Designing a minibinder for a tRNA methyltransferase

The target is tRNA (guanine-N(7)-)-methyltransferase from Phycisphaerae.

Target sequence: MSFGLGHGRDLDPGEWGMDQKDLPPFDQGKWDPRRWFAHPERRFELEIGSGKGTFLLQQSPLEPTTNFLGMEWTNEFYRYAADRLRRHQTANARIMRANAVEFIRHWCPVGICSVIHLYFSDPWPKTRHHKRRVVQDQSLADMHAALTPGGELRIVTDHVELWAWYEEHAARHAHLFDRSVFDRPTSAGSGEVVGTNFERKFRREGRPFHAMTLRRREPAESVAHEASRITSPAASQVPPTRAM

Starting binder sequence: MSEEKFEKLFKIFSNVEEFAKELIDEYPLDDDNGYAEKEVYGLVRFYSDEMTDEQLKKLYKAADKLLEKVEKLRKK

This is the structural model for those sequences.
């Protein structure tokens, strides 16, 4: 079903797009998106809310040994971005029509995302809609599990109340993430934060931006647990390491 | 200028009875997930780089009215 002006009729995702509806039922296990790429063993990064695909298209040729998956719910955005990737024959970028929160929670394997990008997400300003925001207590825990060790969640918004929401959630989850200054992507132009269509529009309007990086923290419990695991083999399925 | 695109999109959003029924057909169970809201506001955002601030204000107002109709039809 197309709800737009019918422009999507001429757009062809080809093999650069996939719809969440074609994923297996989520109670049947994980679906590893890295297998969609010719080199599934490479570094993998996820973008939530890819819009018209500008970040994917700009960043992917600058980092040819990284695979990028974008996620976009709105069919017009999805089809537009997938068609752009197809027309450019982009080897290392793909886009899925998906709810990224559901994908990360139900299908994404643990520990595969080196970076999760969340740029200019919908602010959902009405109180009854705050549960629709991407950042929630549960989704931060799910993103933490999906990130590699040392992996990062990178966030940008121009919306003051959404920024306060991000700061509140980052503070509440300091046990999972170390907050730091924002790491700009290599595709960003001079004076840009990320270099997307939304950023360029908002800059022309003189709107301020807020950005942070949340780096996956290793749980203090996992450090202590690793030490105790050496003495507790009954619960472990890990084979003995070679004597060095 | 994208005055033509604005007029076409505004006409679609203003056809509240038909569009609300299409949204419910596509997203019949959606109050908890917000998929209809995401689709409608996403459409406005998709065209937003081609619109003036005045046009966007009108489109968001029309989107709000459309989504109010969807909510009413779901509550019966």

All structures and binding outcomes here are computer predictions rather than measurements.

Trial 1. The starting design is the first reference, and the edit is F46I. Binder Phe46, in helix 3, rests against target Lys52, Glu76, Phe77 and Tyr80, with a backbone hydrogen bond to Lys52. The edit is predicted to diminish binding greatly and is dropped. No reliable bound arrangement emerges. A short, branched isoleucine probably cannot cover the surface that the flat ring does.

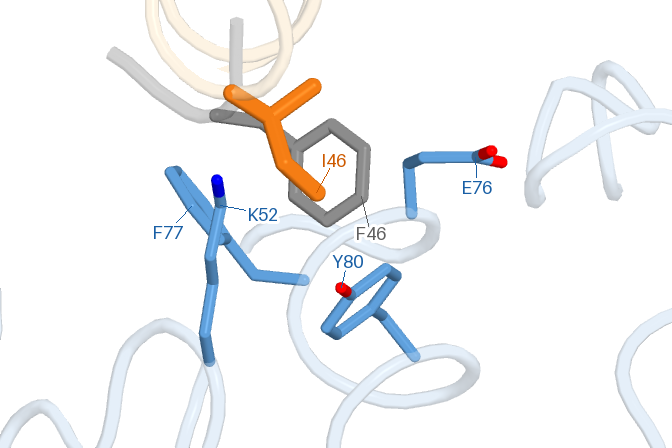
F46I beside target Lys52, Glu76, Phe77 and Tyr80, with the old side chain gray, the new one orange and target residues blue. In every panel, a dashed line is a polar contact in that particular model; the text follows the consensus of the predictions, so the two can differ.

Trial 2. F46W replaces the same ring, which lies against target Phe77 and Tyr80, with a larger one. Predicted binding is again sharply diminished, and the reference stands. The binder cannot be placed with any certainty. Being aromatic is apparently not enough, and the size and shape of the ring seem to matter too.

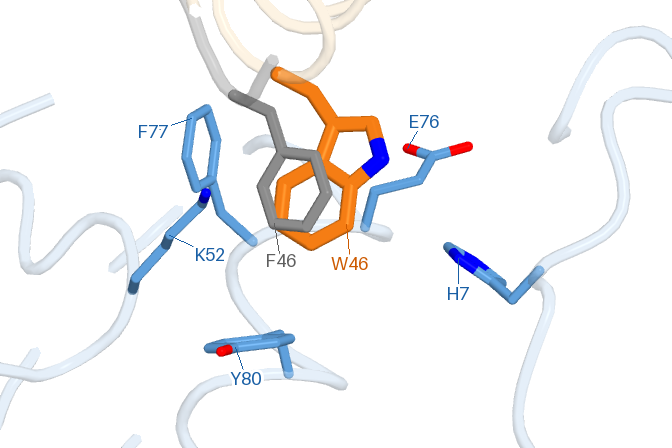
F46W with target His7, Lys52, Glu76, Phe77 and Tyr80.

Trial 3. K8M and R45E come together. Binder Lys8, in helix 1, touches target Leu5, while Arg45, in helix 3, lies along target Phe77 and Phe198 and forms a salt bridge with Asp122. The pair is predicted to diminish binding and is not kept. Both new residues retain the nonpolar contacts, but Glu45 puts a negative charge beside Asp122. Repulsion is the likely cost, though neither edit is tested alone.

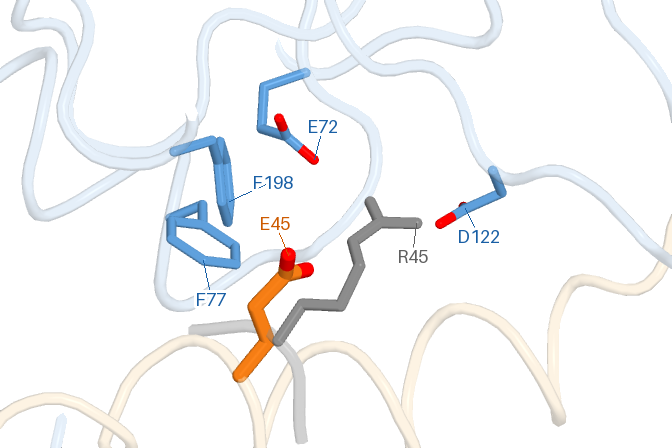
R45E with target Glu72, Phe77, Asp122 and Phe198.

Trial 4. The edits are E26M and F46R. Binder Glu26, in helix 2, touches target Phe3, and Phe46 occupies the patch around target Lys52 and Phe77. A large loss of binding is predicted, so the reference stays. There is no dependable complex to inspect. Arginine may be a poor substitute for a nonpolar ring beside a lysine, but E26M could also contribute.

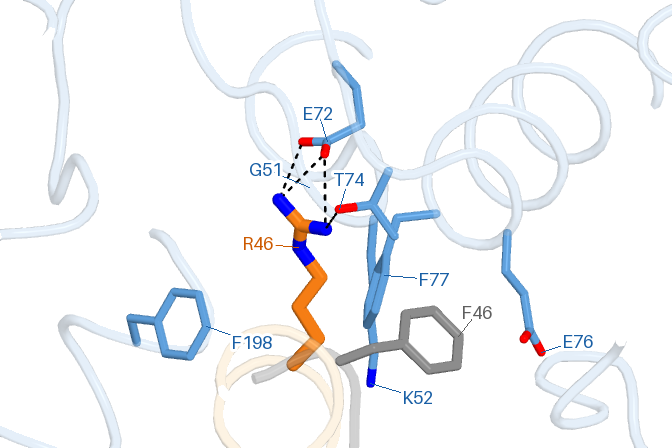
F46R with target residues including Lys52, Glu72, Glu76 and Phe77.

Trial 5. E22D accompanies D64R. Binder Glu22, in helix 2, only grazes target Met1 and Phe3, whereas Asp64, in helix 4, forms a salt bridge with target Lys126. Together they are predicted to diminish binding, and both are discarded. Asp22 settles against Phe3, but Arg64 finds no lasting partner, and binder Tyr47 leaves target Leu5. Losing the charge pair plausibly outweighs the new contact.

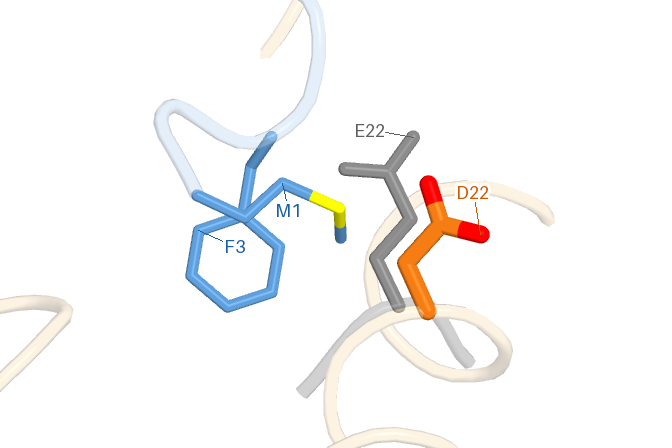
E22D with target Met1 and Phe3.

Trial 6. R45V and D64Q neutralize the binder residues that pair with target Asp122 and Lys126, respectively. Computed binding is diminished, leaving the reference in place. Val45 still touches target Phe77 and Phe198, but both salt bridges disappear, as does that between binder Asp49 and target Lys52. A new bridge from binder Asp32 to target Arg132 apparently cannot make up for these losses.

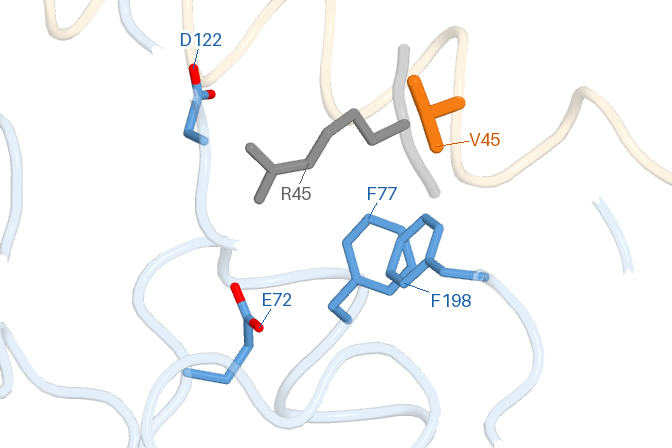
R45V with target Glu72, Phe77, Asp122 and Phe198.

Trial 7. Y27E is paired with K38G. Binder Tyr27, in a loop, touches target Phe3 and Trp73 and hydrogen bonds to Arg97. Binder Lys38, in helix 3, lies against target Trp73 and Trp124. The combination is predicted to diminish binding and is set aside. Glu27 makes no steady contact, and Gly38 keeps only a backbone hydrogen bond to target Thr74. Uncovering the target's aromatic rings is a likely cause, and glycine may also loosen the helix.

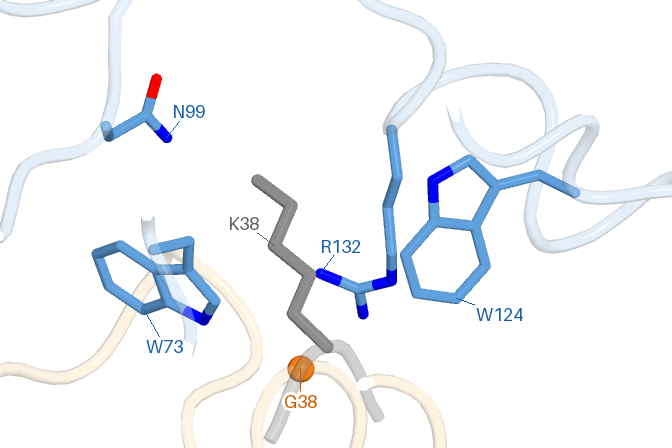
K38G with target Trp73, Asn99, Trp124 and Arg132.

Trial 8. Y35K and E39Y both fall in helix 3. Binder Tyr35 touches target Trp73 and Asn99 and hydrogen bonds to Glu102. Binder Glu39 contacts target Phe3, Thr74 and the Asn75 backbone and forms a salt bridge with Arg97. Predicted binding is essentially unchanged, and the reference is retained. Lys35 stays against Trp73 and pairs with Glu102, while Tyr39 gives up Arg97 and hydrogen bonds to target Glu76. The new interactions may replace the old, or one edit may offset the other.

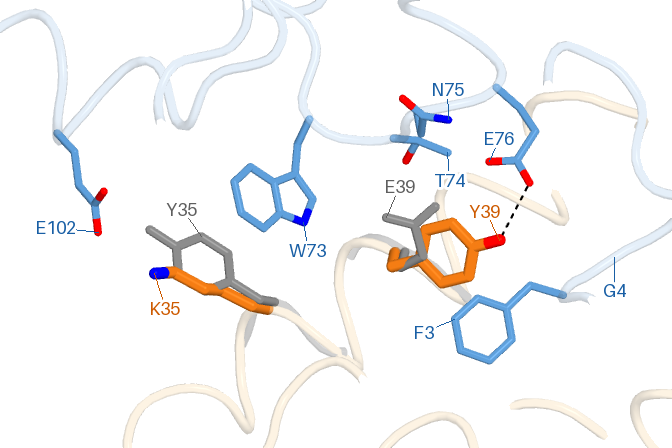
E39Y and Y35K with target residues including Phe3, Trp73, Glu76 and Glu102.

Trial 9. G42L and Y47D also alter helix 3, where binder Gly42 lightly brushes target Thr74 and Phe77, and Tyr47 rests on target Leu5. They are predicted to diminish binding severely, and neither is kept. The variant has no trustworthy placement, so any explanation is tentative. Leucine may crowd a close approach that glycine allows, and aspartate is poorly suited to covering Leu5.

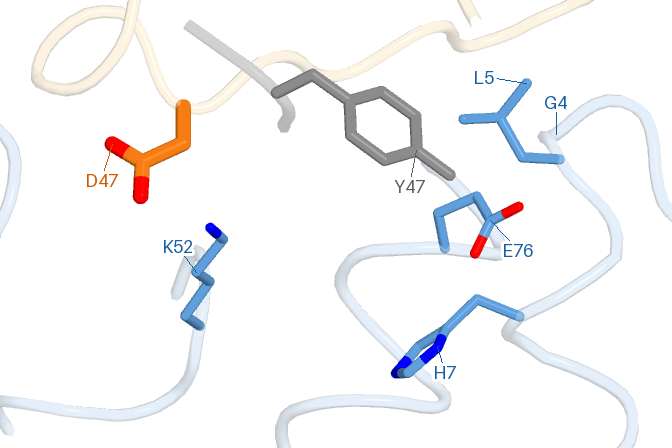
Y47D, with the variant laid onto the earlier design's pose, near target Gly4, Leu5, His7, Lys52 and Glu76.

Trial 10. The edits are E22K and D53S. Binder Glu22 skims target Met1 and Phe3, and Asp53, in helix 4, sits near the similarly charged target Glu205. This pair is predicted to boost binding, and the variant becomes the reference. Lys22 lies against Phe3, while Ser53 has no steady partner. Binder Phe46 also gains contact with target His7. Relief of repulsion and better cover for Phe3 are both plausible reasons, and their shares cannot be separated.

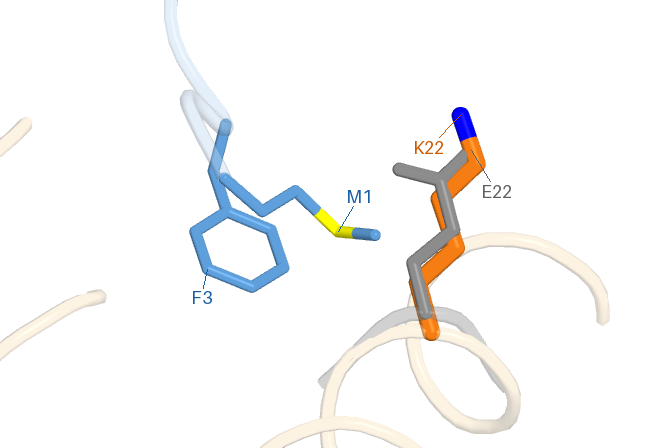
E22K with target Met1 and Phe3.

Trial 11. D49H changes a helix 3 residue of the binder that forms a salt bridge with target Lys52. The prediction is diminished binding, so aspartate stays. His49 still reaches Lys52, but through a hydrogen bond. Histidine is mostly uncharged at neutral pH, and this isolated edit suggests that a negative charge serves better beside the lysine.

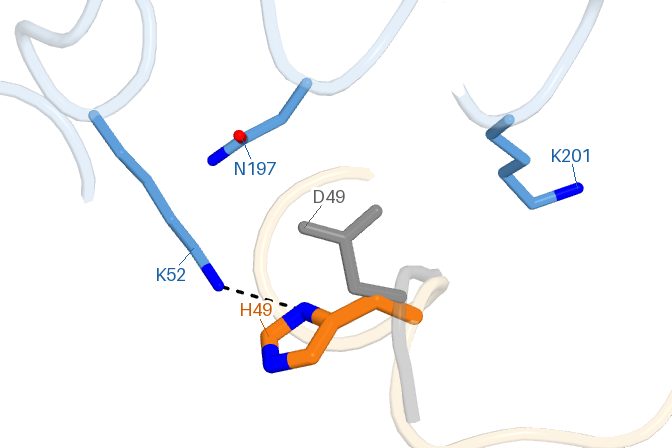
D49H with target Lys52, Asn197 and Lys201.

Trial 12. G42L returns, now with D49Q. Binder Gly42 sits just within reach of target Thr74 and Phe77, and Asp49 pairs with target Lys52. Binding is predicted to diminish steeply, and the reference holds. No credible complex is obtained. Both variants carrying Leu42 behave this way, which points toward crowding, although each has a second edit that could do harm.

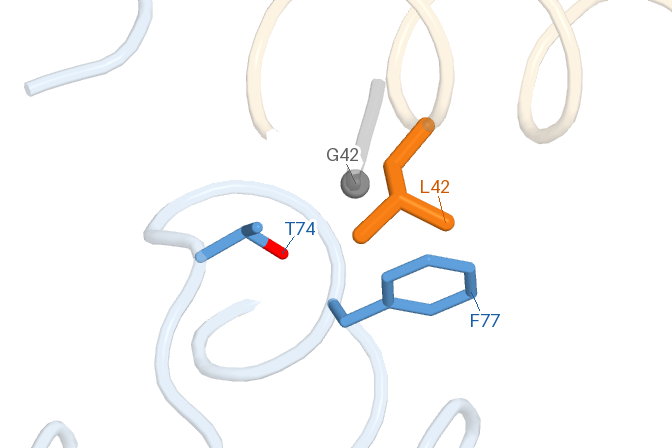
G42L with target Thr74 and Phe77.

Trial 13. F46I is tried on the current reference, where binder Phe46 touches target His7, Lys52, Glu76, Phe77 and Tyr80. It is predicted to diminish binding and is rejected. This time the complex can be modelled, and Ile46 reaches only Lys52 and Phe77. The smaller footprint supports the idea that phenylalanine is valuable for spanning the whole patch.

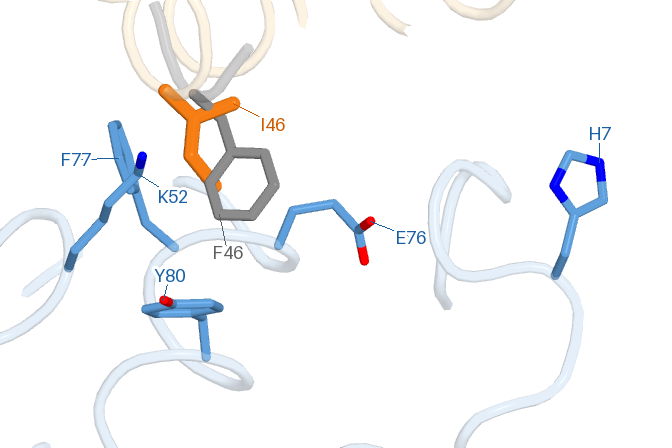
F46I with target His7, Lys52, Glu76, Phe77 and Tyr80.

Trial 14. F10L comes with K38M. Binder Phe10, in helix 1, has no persistent target contact, while Lys38 lies against target Trp73 and Trp124. A boost in binding is predicted, and both edits enter the reference. Met38 keeps the tryptophan contacts and makes a backbone hydrogen bond to target Thr74, while Leu10 stays off the interface. A flexible, uncharged chain may suit these rings better than lysine, though F10L could act through the binder's fold.

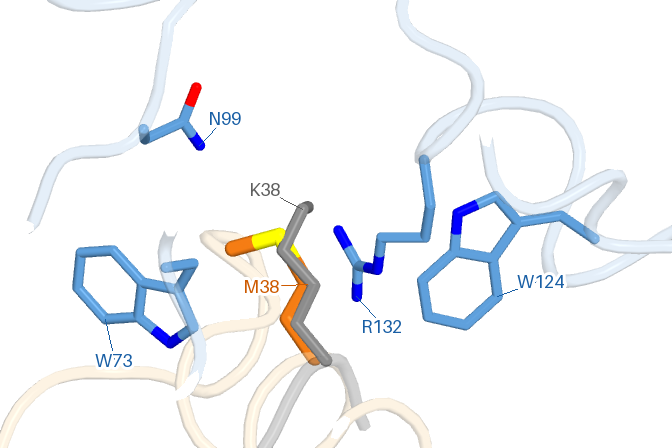
K38M with target Trp73, Asn99, Trp124 and Arg132.

Trial 15. L56N changes a residue in binder helix 4 that has no regular contact with the target. The edit is predicted to boost binding and is carried forward into the reference. Asn56 also lacks a target partner, although binder Glu39 now rests against target Asn75. The effect may be indirect, as the contacts do not explain it.

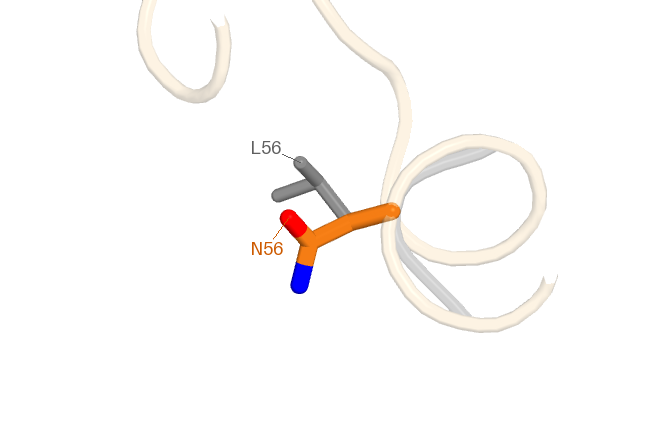
L56N, with no target residue close enough to be drawn.

Trial 16. M38L is combined with D49S. Binder Met38 touches target Trp73 and Trp124, and Asp49 in this reference has only glancing contact with target Lys52 and Lys201. Predicted binding is greatly diminished, so neither edit stays. The new residues have the same neighbors as the old, but elsewhere binder Glu26 leaves target Phe3, Asp32 loses its salt bridge to target Arg132, and Glu39 loses a hydrogen bond to target Asn75. Leucine's branching or the missing charge may subtly alter the fit.

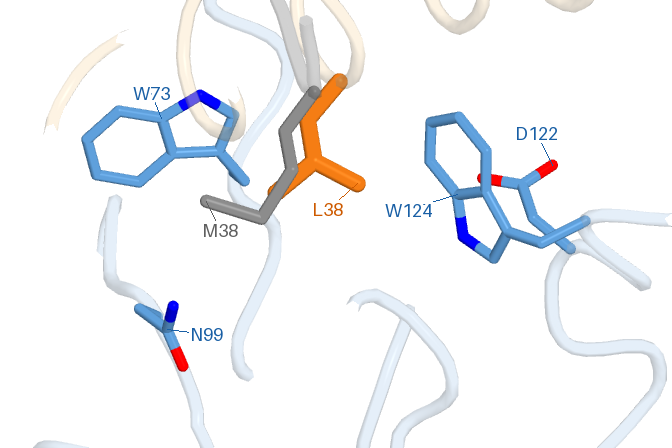
M38L with target Trp73, Asn99, Asp122 and Trp124.

Trial 17. R45V now accompanies D64R. Binder Arg45 touches target Phe77 and Asp122 and hydrogen bonds to the Phe120 backbone, while Asp64 pairs with target Lys126. The edits are predicted to diminish binding strongly and are dropped. Val45 contacts target Phe77 and Phe198 but has no polar group, and Arg64 brings a positive charge close to Lys126. Lost polar interactions and added repulsion probably act together.

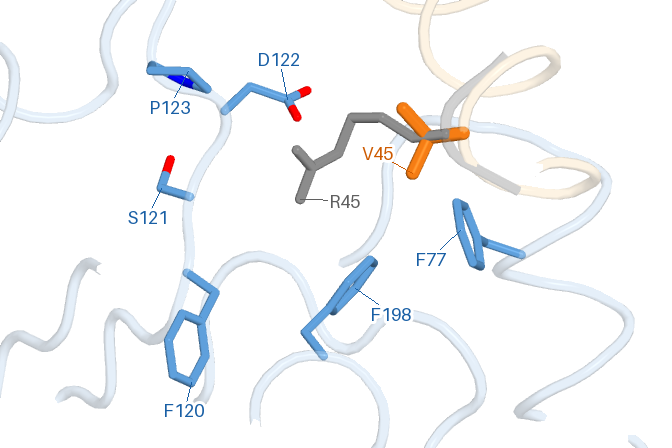
R45V with target residues including Phe77, Phe120, Asp122 and Phe198.

Trial 18. Y27A and F46D replace binder Tyr27, which touches target Trp73, and Phe46, which spans target His7, Lys52, Glu76, Phe77 and Tyr80. Binding is predicted to diminish, and the reference is unchanged. Ala27 has no steady contact. Asp46 touches Phe77 and hydrogen bonds to target Thr74, but sits near the negative Glu72. The binder shifts, with helix 1 leaving target Leu5 for Met1 and Phe3, which suggests that one or both rings help set its position.

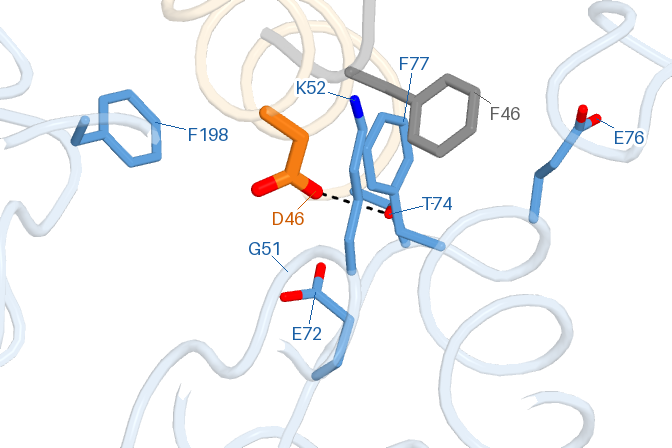
F46D with target residues including Lys52, Glu72, Thr74 and Phe77.

The best design overall is the reference from trial 15, carrying F10L, E22K, K38M, D53S and L56N. It is predicted to bind far better than the start, and its interface is modelled with confidence.

Final binder sequence: MSEEKFEKLLKIFSNVEEFAKKLIDEYPLDDDNGYAEMEVYGLVRFYSDEMTSEQNKKLYKAADKLLEKVEKLRKK

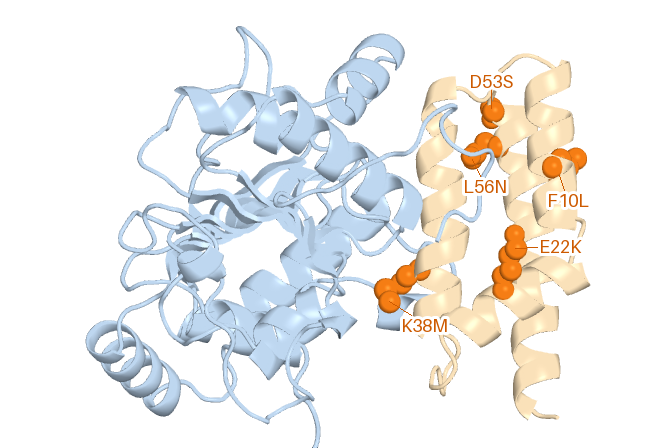
The whole final complex, with the target pale blue, the binder pale orange and side chains that differ from the start as orange spheres.

The predictions favor a binder whose helix 3 carries the interface. The clearest preference is for phenylalanine at position 46, where isoleucine and tryptophan each diminish predicted binding on their own. Paired edits suggest keeping glycine at 42, methionine at 38 against target Trp73 and Trp124, and arginine at 45 against target Phe77 and Asp122. Binder positions 35 and 39 appear more adaptable, accepting lysine and tyrosine together.

Around this helix, the favored design covers target Phe3 with binder Phe19, Leu23, Glu26 and Leu43, target Leu5 with binder helix 1 and Tyr47, and target Trp73 with binder Tyr27, though several of these positions are untested. Aspartate is preferred at 49, near target Lys52, and probably at 64, opposite target Lys126. Binder Lys22 and Ser53 are favored as a pair, Leu10 is supported only alongside Met38, and Asn56 helps for reasons that remain unclear. The predictions argue against adding bulk where helix 3 approaches the target closely, stripping cover from the target's aromatic rings, and placing like charges beside target Asp122, Lys126 or Glu205.